The target, a DUF1127 domain-containing protein from Paracoccaceae: MLDRIRALLDRWHQLKTVEQLTDRDLDDLGMTRAQIQAFVTMPADVPDRVARMAALFGIPEADLKANHADYLELLGTCAHCTERTACARLLHTSGARAQEATFCPNTPIYSDRARAA

The starting design, a 76-residue minibinder: NPRANRRAIERGVGFARLALFLAFLGVGNAAAIRRFMRRIDRYIERFKGVPGLRDHVDELREIFRRLDAVDRAMAQ

Modelled complex:
Amino acid sequence: MLDRIRALLDRWHQLKTVEQLTDRDLDDLGMTRAQIQAFVTMPADVPDRVARMAALFGIPEADLKANHADYLELLGTCAHCTERTACARLLHTSGARAQEATFCPNTPIYSDRARAA
Amino acid sequence: NPRANRRAIERGVGFARLALFLAFLGVGNAAAIRRFMRRIDRYIERFKGVPGLRDHVDELREIFRRLDAVDRAMAQ
């Protein structure tokens, strides 16, 4: 409870910082203001969820992150995903298989990266 | 101008905290991490020794150190 409240307060402070960023700051970060806002507001478990889902497809986290644009798309899609309960259920299932991830909007990227590996 | 200095270093701390957050997400590559560190170092150099700002400068140094660790880990 306290850790969740503290995380929300930190997130609000970061959003205030994002609003105050200059164009030079954005260039130094290599991101648009909207992209940074999306990452600041995304649920804290999203990066772990993406990594676990990718692991079902046999994709190491390092390979996942190697294509920066794909990685940012995976995070952004997962952050707005409405299938969190199904995702959590699958990821907590012993012996879960990639074929069971039909609910996941990121499956096309995971499948494509698994073939290219 | 003490108020202007405090506002400027507080912006620097905000930038540094955000940069560290993005680095932990794995969003930045080595070049981005080094750009973050260079900008933070400019804040440190500008405000080191300014009375009343020691805690801010110390936080910037700690964040710089943590980003340096990330950069070194990426080189492995």

The site was largely hydrophobic, with an acidic edge. From the binder's first helix, L18 lay against target V18, L21 and I36, L22 against L29, and F21 and L25 around F39. Binder V27, in the following loop, reached target M31, H68 and L72. From the second helix, F36 met target L29, while R35 and R39 engaged the acidic edge at D28 and D25. Nothing was measured at the bench: all structures and effects on binding were computed predictions. Each candidate was made from the best design so far, called the parent.

## Candidate 1: positions 21 and 26

Changing F to S at position 21 and G to Q at position 26 left the predicted hold neither firmer nor looser than the parent's. Serine kept the contact with target F39 but lost V40, while glutamine gained a hydrogen bond to target H68. Loss and gain may have cancelled, or both may have been minor. Neither change was kept.

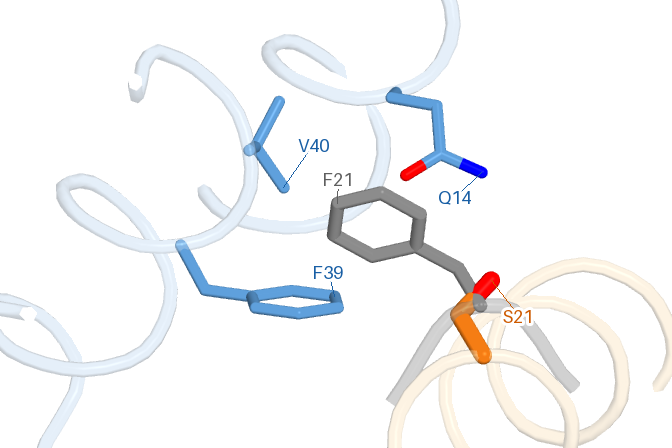
F to S at position 21, with the old side chain gray, the new one orange, and target Q14, F39 and V40 blue. Only one of the repeated predictions is pictured each time, with dashes for its possible hydrogen bonds; the description keeps to bonds found in a majority of the models.

## Candidate 2: position 39

With R to L at position 39, the binder's modelled hold was essentially unchanged. The salt bridge to target D25 disappeared, and leucine found no lasting partner. Surface salt bridges often contribute little because water competes for both charges, which may have applied here. The parent stayed.

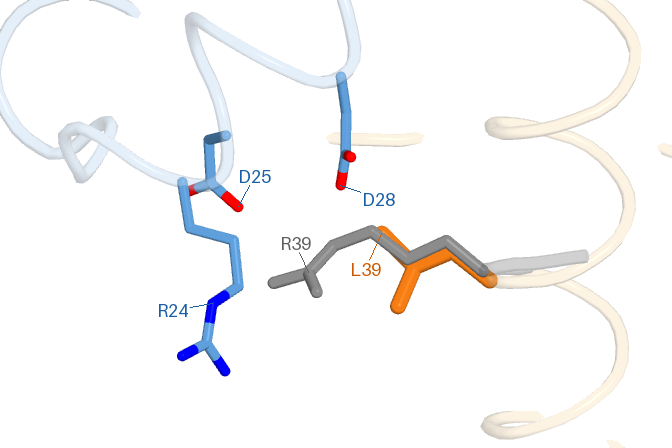
R to L at position 39, with target R24, D25 and D28.

## Candidate 3: position 29

The candidate carrying N to R at position 29 was predicted to bind more tightly, and became the parent. Neither side chain made steady contact with the target, although nearby binder V27 gained packing against target Y71. An indirect effect on the loop was possible, but the contacts did not establish the cause.

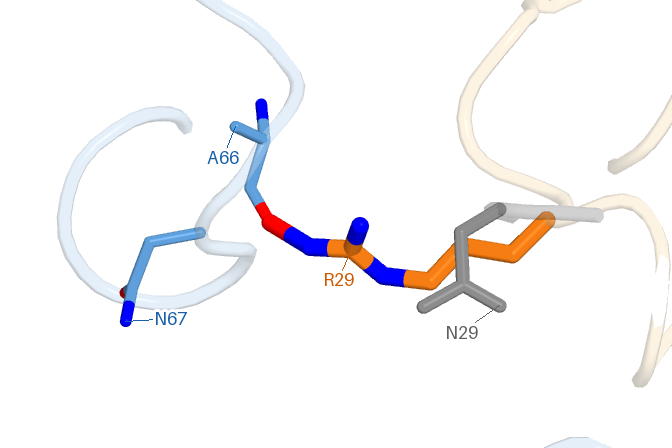
N to R at position 29, with target A66 and N67.

## Candidate 4: positions 25 and 27

Changing L to V at position 25 and V to E at position 27 greatly weakened predicted binding. In the parent, both residues touched target F39, and V27 also met M31 and Y71. The candidate could not be placed reliably and was dropped. A charge among those nonpolar groups was a plausible cause, though the pair did not separate it from the shortening at 25.

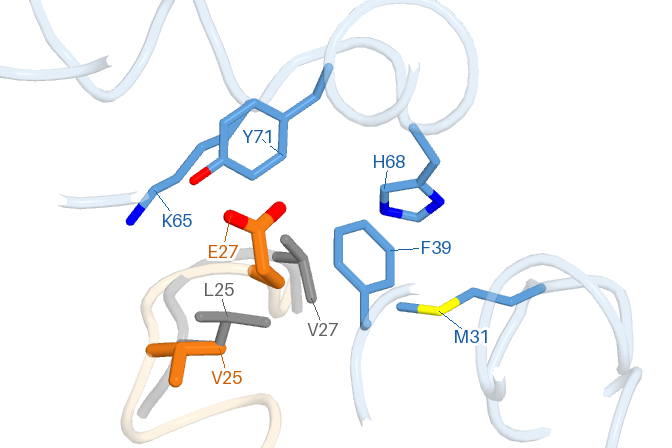
L to V at position 25 and V to E at position 27, laid onto the parent's pose, with target M31, F39, K65, H68 and Y71.

## Candidate 5: positions 18 and 25

With L to V at position 18 and L to Y at position 25, the computed hold was far looser than the parent's. Binder L18 had contacted target T17, V18, L21 and I36, and L25 had rested on F39; now no dependable arrangement emerged. Valine may have been too short, tyrosine too bulky, or both. The pair was discarded.

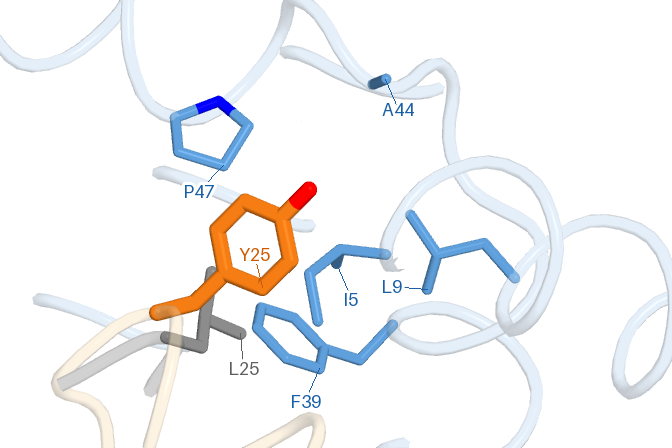
L to Y at position 25, with target I5, L9, F39, A44 and P47.

## Candidate 6: positions 24 and 28

After changing F to E at position 24 and G to L at position 28, the predicted hold was much stronger. Leucine packed against target L29 where glycine had offered nothing, and binder L22 gained target F39. Position 24 had no stable target contact either way. The added packing was the visible explanation, but replacing an unengaged aromatic ring with a polar group may also have helped. Both changes went forward.

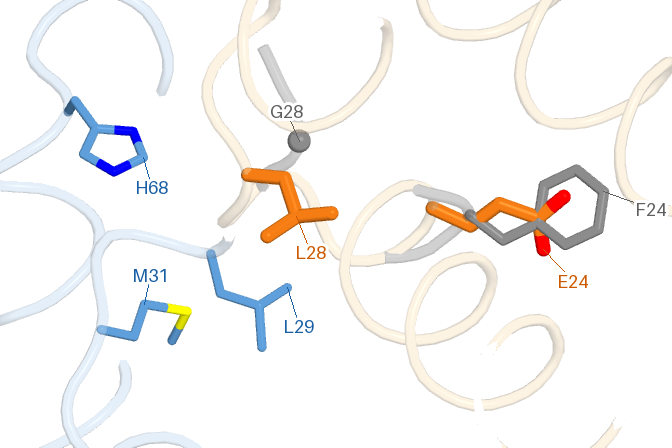
G to L at position 28 and F to E at position 24, with target L29, M31 and H68.

## Candidate 7: positions 15 and 25

The binder with F to Q at position 15 and L to S at position 25 was expected to bind much like its parent, which was retained. Glutamine still touched target L21 and hydrogen-bonded to D25. Serine kept target F39 but lost M42, P47 and the backbone hydrogen bond to Y71. Leucine at 25 therefore seemed dispensable, unless the glutamine compensated for it.

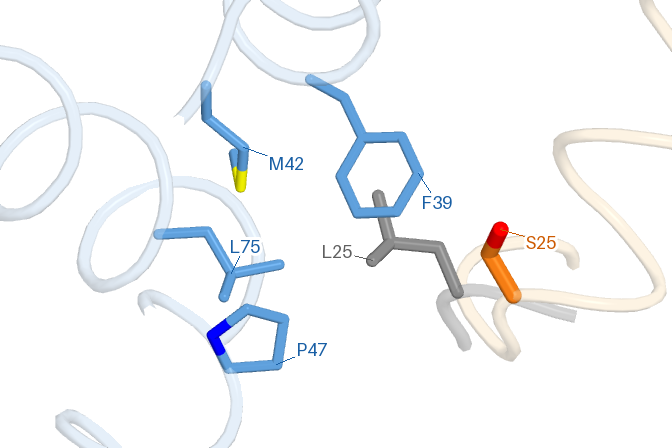
L to S at position 25, with target F39, M42, P47 and L75.

## Candidate 8: positions 29 and 36

Changing R to S at position 29 and F to H at position 36 left predicted binding about where it was. Serine only grazed target H68, on which arginine had come to rest, and histidine lost the packing against target D28 and L29. Binder F15 picked up L29, perhaps offsetting that loss. Neither change was adopted.

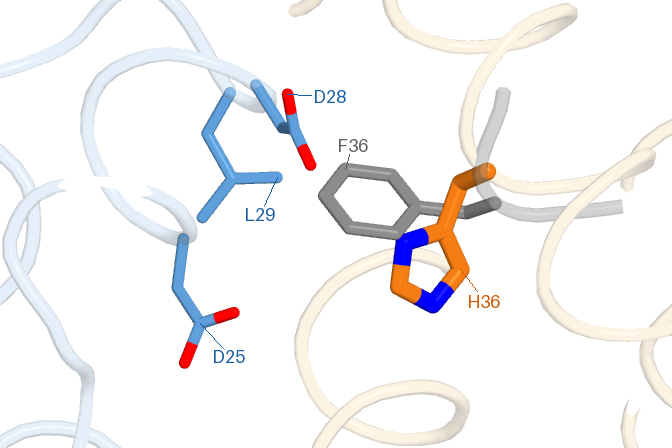
F to H at position 36, with target D25, D28 and L29.

## Candidate 9: position 39

Judged against the parent, R to N at position 39 made the modelled hold neither firmer nor looser. Arginine had formed salt bridges with target D25 and D28, whereas asparagine made no persistent contact. Like the earlier leucine, this suggested that the bridges added little net stability. The parent kept its arginine.

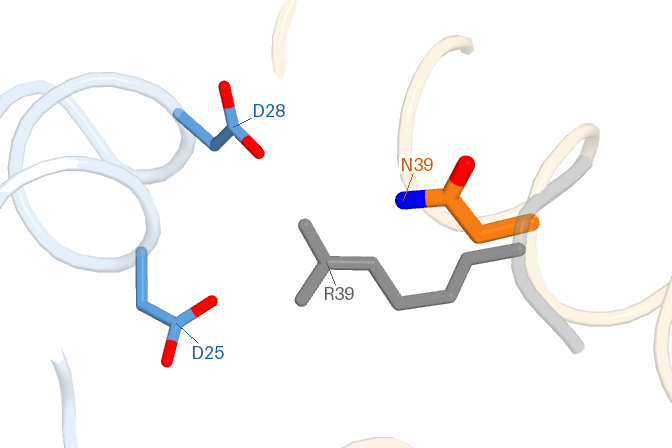
R to N at position 39, with target D25 and D28.

## Candidate 10: position 27

With V to E at position 27 alone, the predicted hold was far weaker. Glutamate touched target F39 and Y71 and hydrogen-bonded to H68, but lost valine's packing against M31 and L72. Neighboring binder L25 also lost target M42. The likely cost was stripping water from a carboxylate in a nonpolar patch, which could account for candidate 4 as well. Valine stayed.

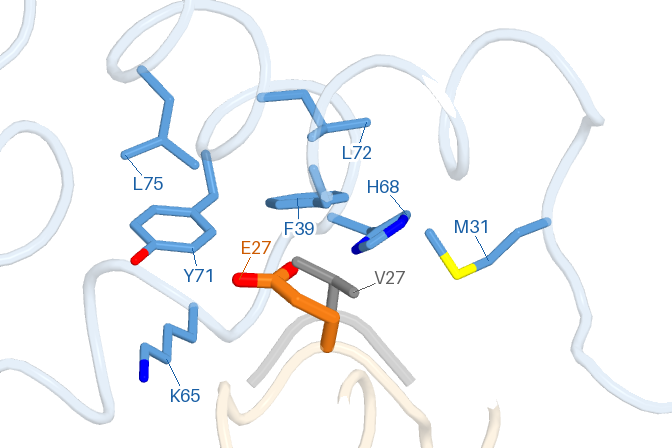
V to E at position 27, with target M31, F39, H68, Y71 and L72.

## Candidate 11: positions 21 and 32

The candidate combining F to E at position 21 and A to R at position 32 was computed to bind about as well as the parent. Glutamate gave up target F39 and V40, while arginine lay along target L29 and G30 and hydrogen-bonded to the backbone of D27. Binder L22 and F36 both lost L29. This looked like an exchange of contacts without net benefit, and it was not kept.

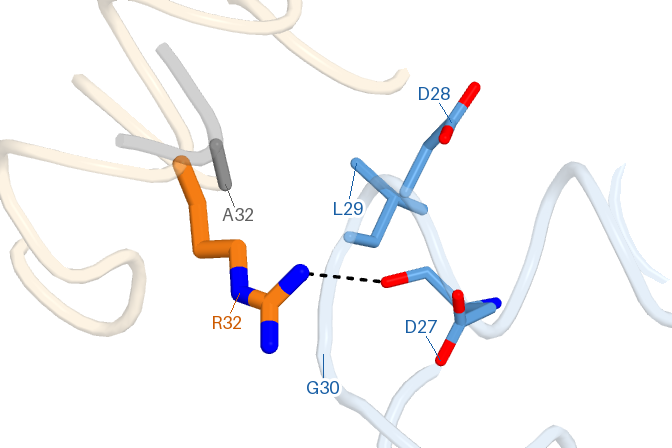
A to R at position 32, with target D27, D28, L29 and G30.

## Candidate 12: position 18

Changing L to E at position 18 weakened predicted binding. Glutamate kept target T17 and V18 and reached Q14, but no longer touched L21 or I36. A charged tip is a poor partner for those aliphatic side chains, so lost hydrophobic packing probably explained the decline. Leucine was retained.

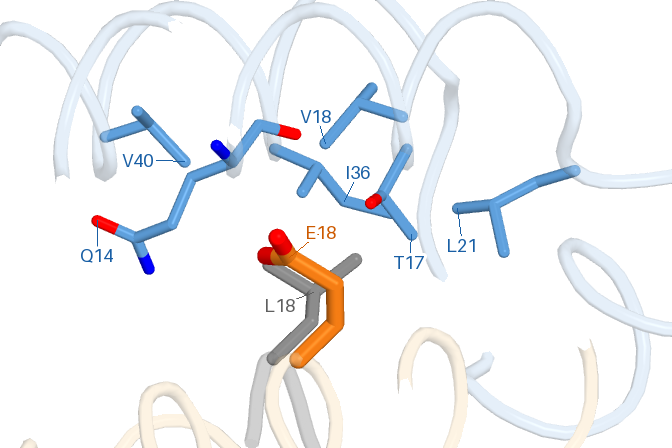
L to E at position 18, with target Q14, T17, V18, L21, I36 and V40.

## Candidate 13: position 26

With G to I at position 26, the computed hold was looser than the parent's, and the change was dropped. Glycine had brushed target H68 and Y71; isoleucine leaned on K65, and binder L22 lost target L29. Since glutamine had been tolerated here in candidate 1, the trouble may have been branching close to the loop's backbone more than size alone.

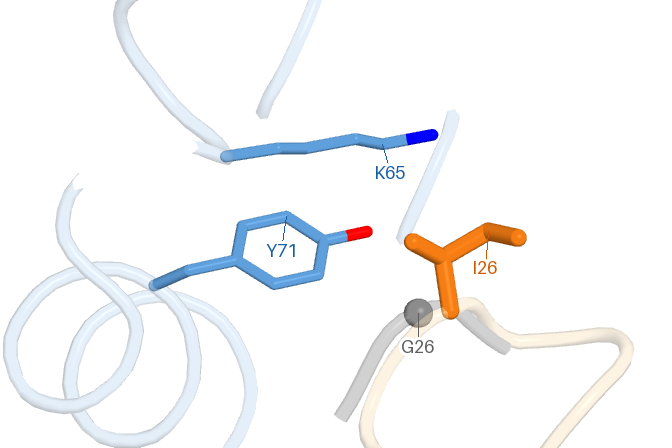
G to I at position 26, with target K65 and Y71.

## Candidate 14: position 17

After changing R to Y at position 17, the predicted hold was much the same. Both side chains only skimmed target Q14, so the position was probably too peripheral for charge or aromatic character to matter. The parent remained.

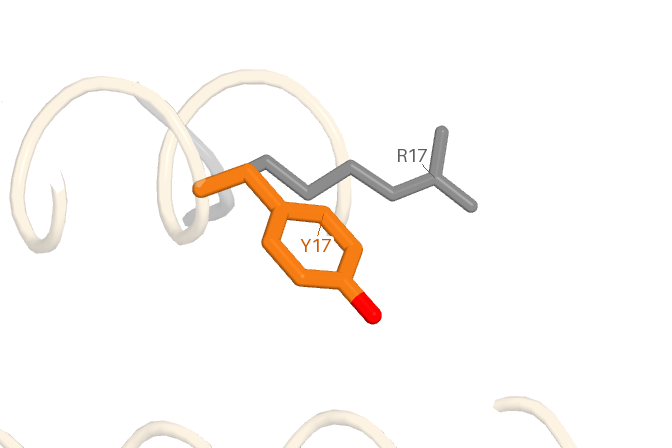
R to Y at position 17, with no target residue near enough to be drawn.

## Candidate 15: positions 25 and 28

The binder with L to R at position 25 and L to A at position 28 was predicted to bind more loosely. Arginine kept target F39 but lost M42, P47 and the backbone bond to Y71, and alanine scarcely reached target L29. Serine at 25 had shed the same contacts without a net penalty, pointing to the new charge or the trimmed side chain at 28. Neither was isolated, and neither was kept.

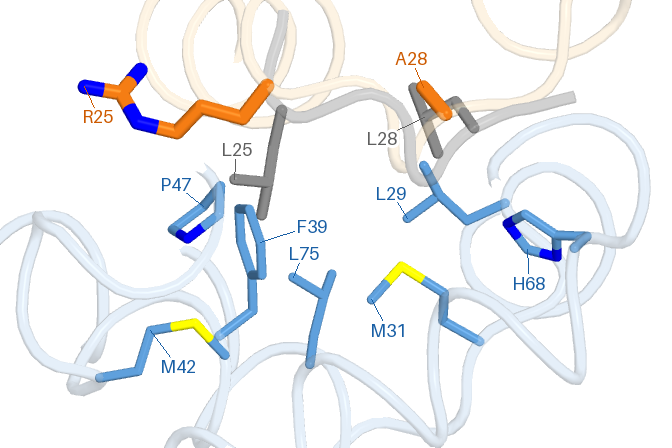
L to R at position 25 and L to A at position 28, with target L29, M31, F39, M42 and P47.

## Candidate 16: position 36

Changing F to M at position 36 strengthened predicted binding and gave a new parent. Methionine touched target D28 and L29, just as phenylalanine had, and binder F15 gained L29. That extra contact had also appeared in candidates that did not improve, so a closer fit by the flexible methionine seemed the likelier reason.

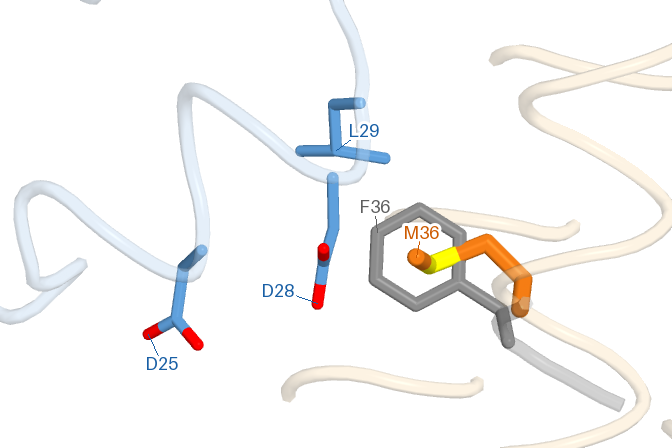
F to M at position 36, with target D25, D28 and L29.

## Candidate 17: position 11

Compared with the parent, R to V at position 11 left the modelled hold neither firmer nor looser. Neither residue engaged the target consistently, as expected of a position outside the interface. The change was not carried forward.

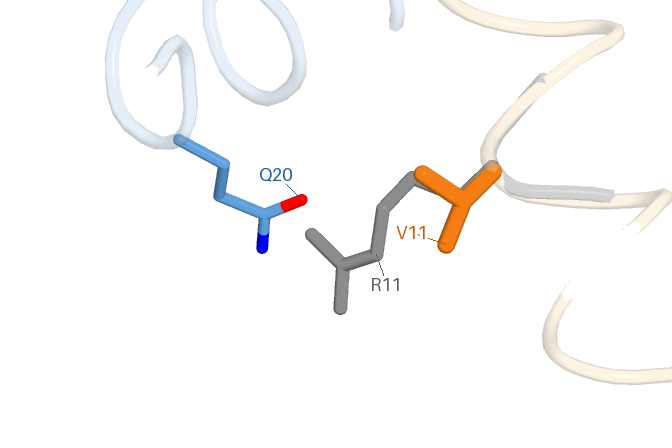
R to V at position 11, with target Q20.

## The resulting design

The best design overall was candidate 16: NPRANRRAIERGVGFARLALFLAELGVLRAAAIRRMMRRIDRYIERFKGVPGLRDHVDELREIFRRLDAVDRAMAQ

It carried F to E at position 24, G to L at position 28, N to R at position 29 and F to M at position 36. Its predicted binding was far better than the starting design's, and its interface was modelled with confidence.

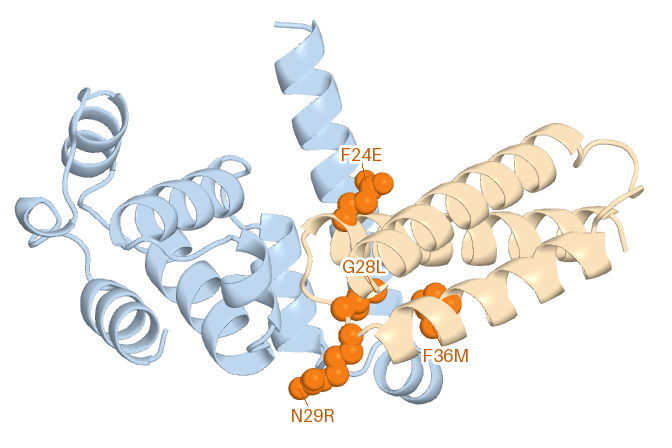
The whole final complex, with the target pale blue, the binder pale orange, and side chains that differ from the start as orange spheres.

## What the target wanted

The predictions favored medium-sized nonpolar side chains across the hydrophobic surface. The clearest cases were binder V27, against target M31, F39 and L72, and binder L18, against target V18, L21 and I36. Around target L29, they favored methionine at 36 and leucine at 28, the latter introduced only together with glutamate at 24. Binder L22 also packed there but was never varied. Arginine was preferred to asparagine at 29, for reasons that remained unclear.

Binder positions 11, 17 and 39 tolerated the changes tried, as did 15, 21 and 32 within pairs. Leucine remained the safe choice at 25, although serine was tolerated in one pair. The predictions argued against glutamate at 18 and especially 27, and against isoleucine in place of the loop glycine at 26. With less certainty, because each came in a pair, they also disfavored tyrosine or arginine at 25 and shorter side chains at 18 or 28.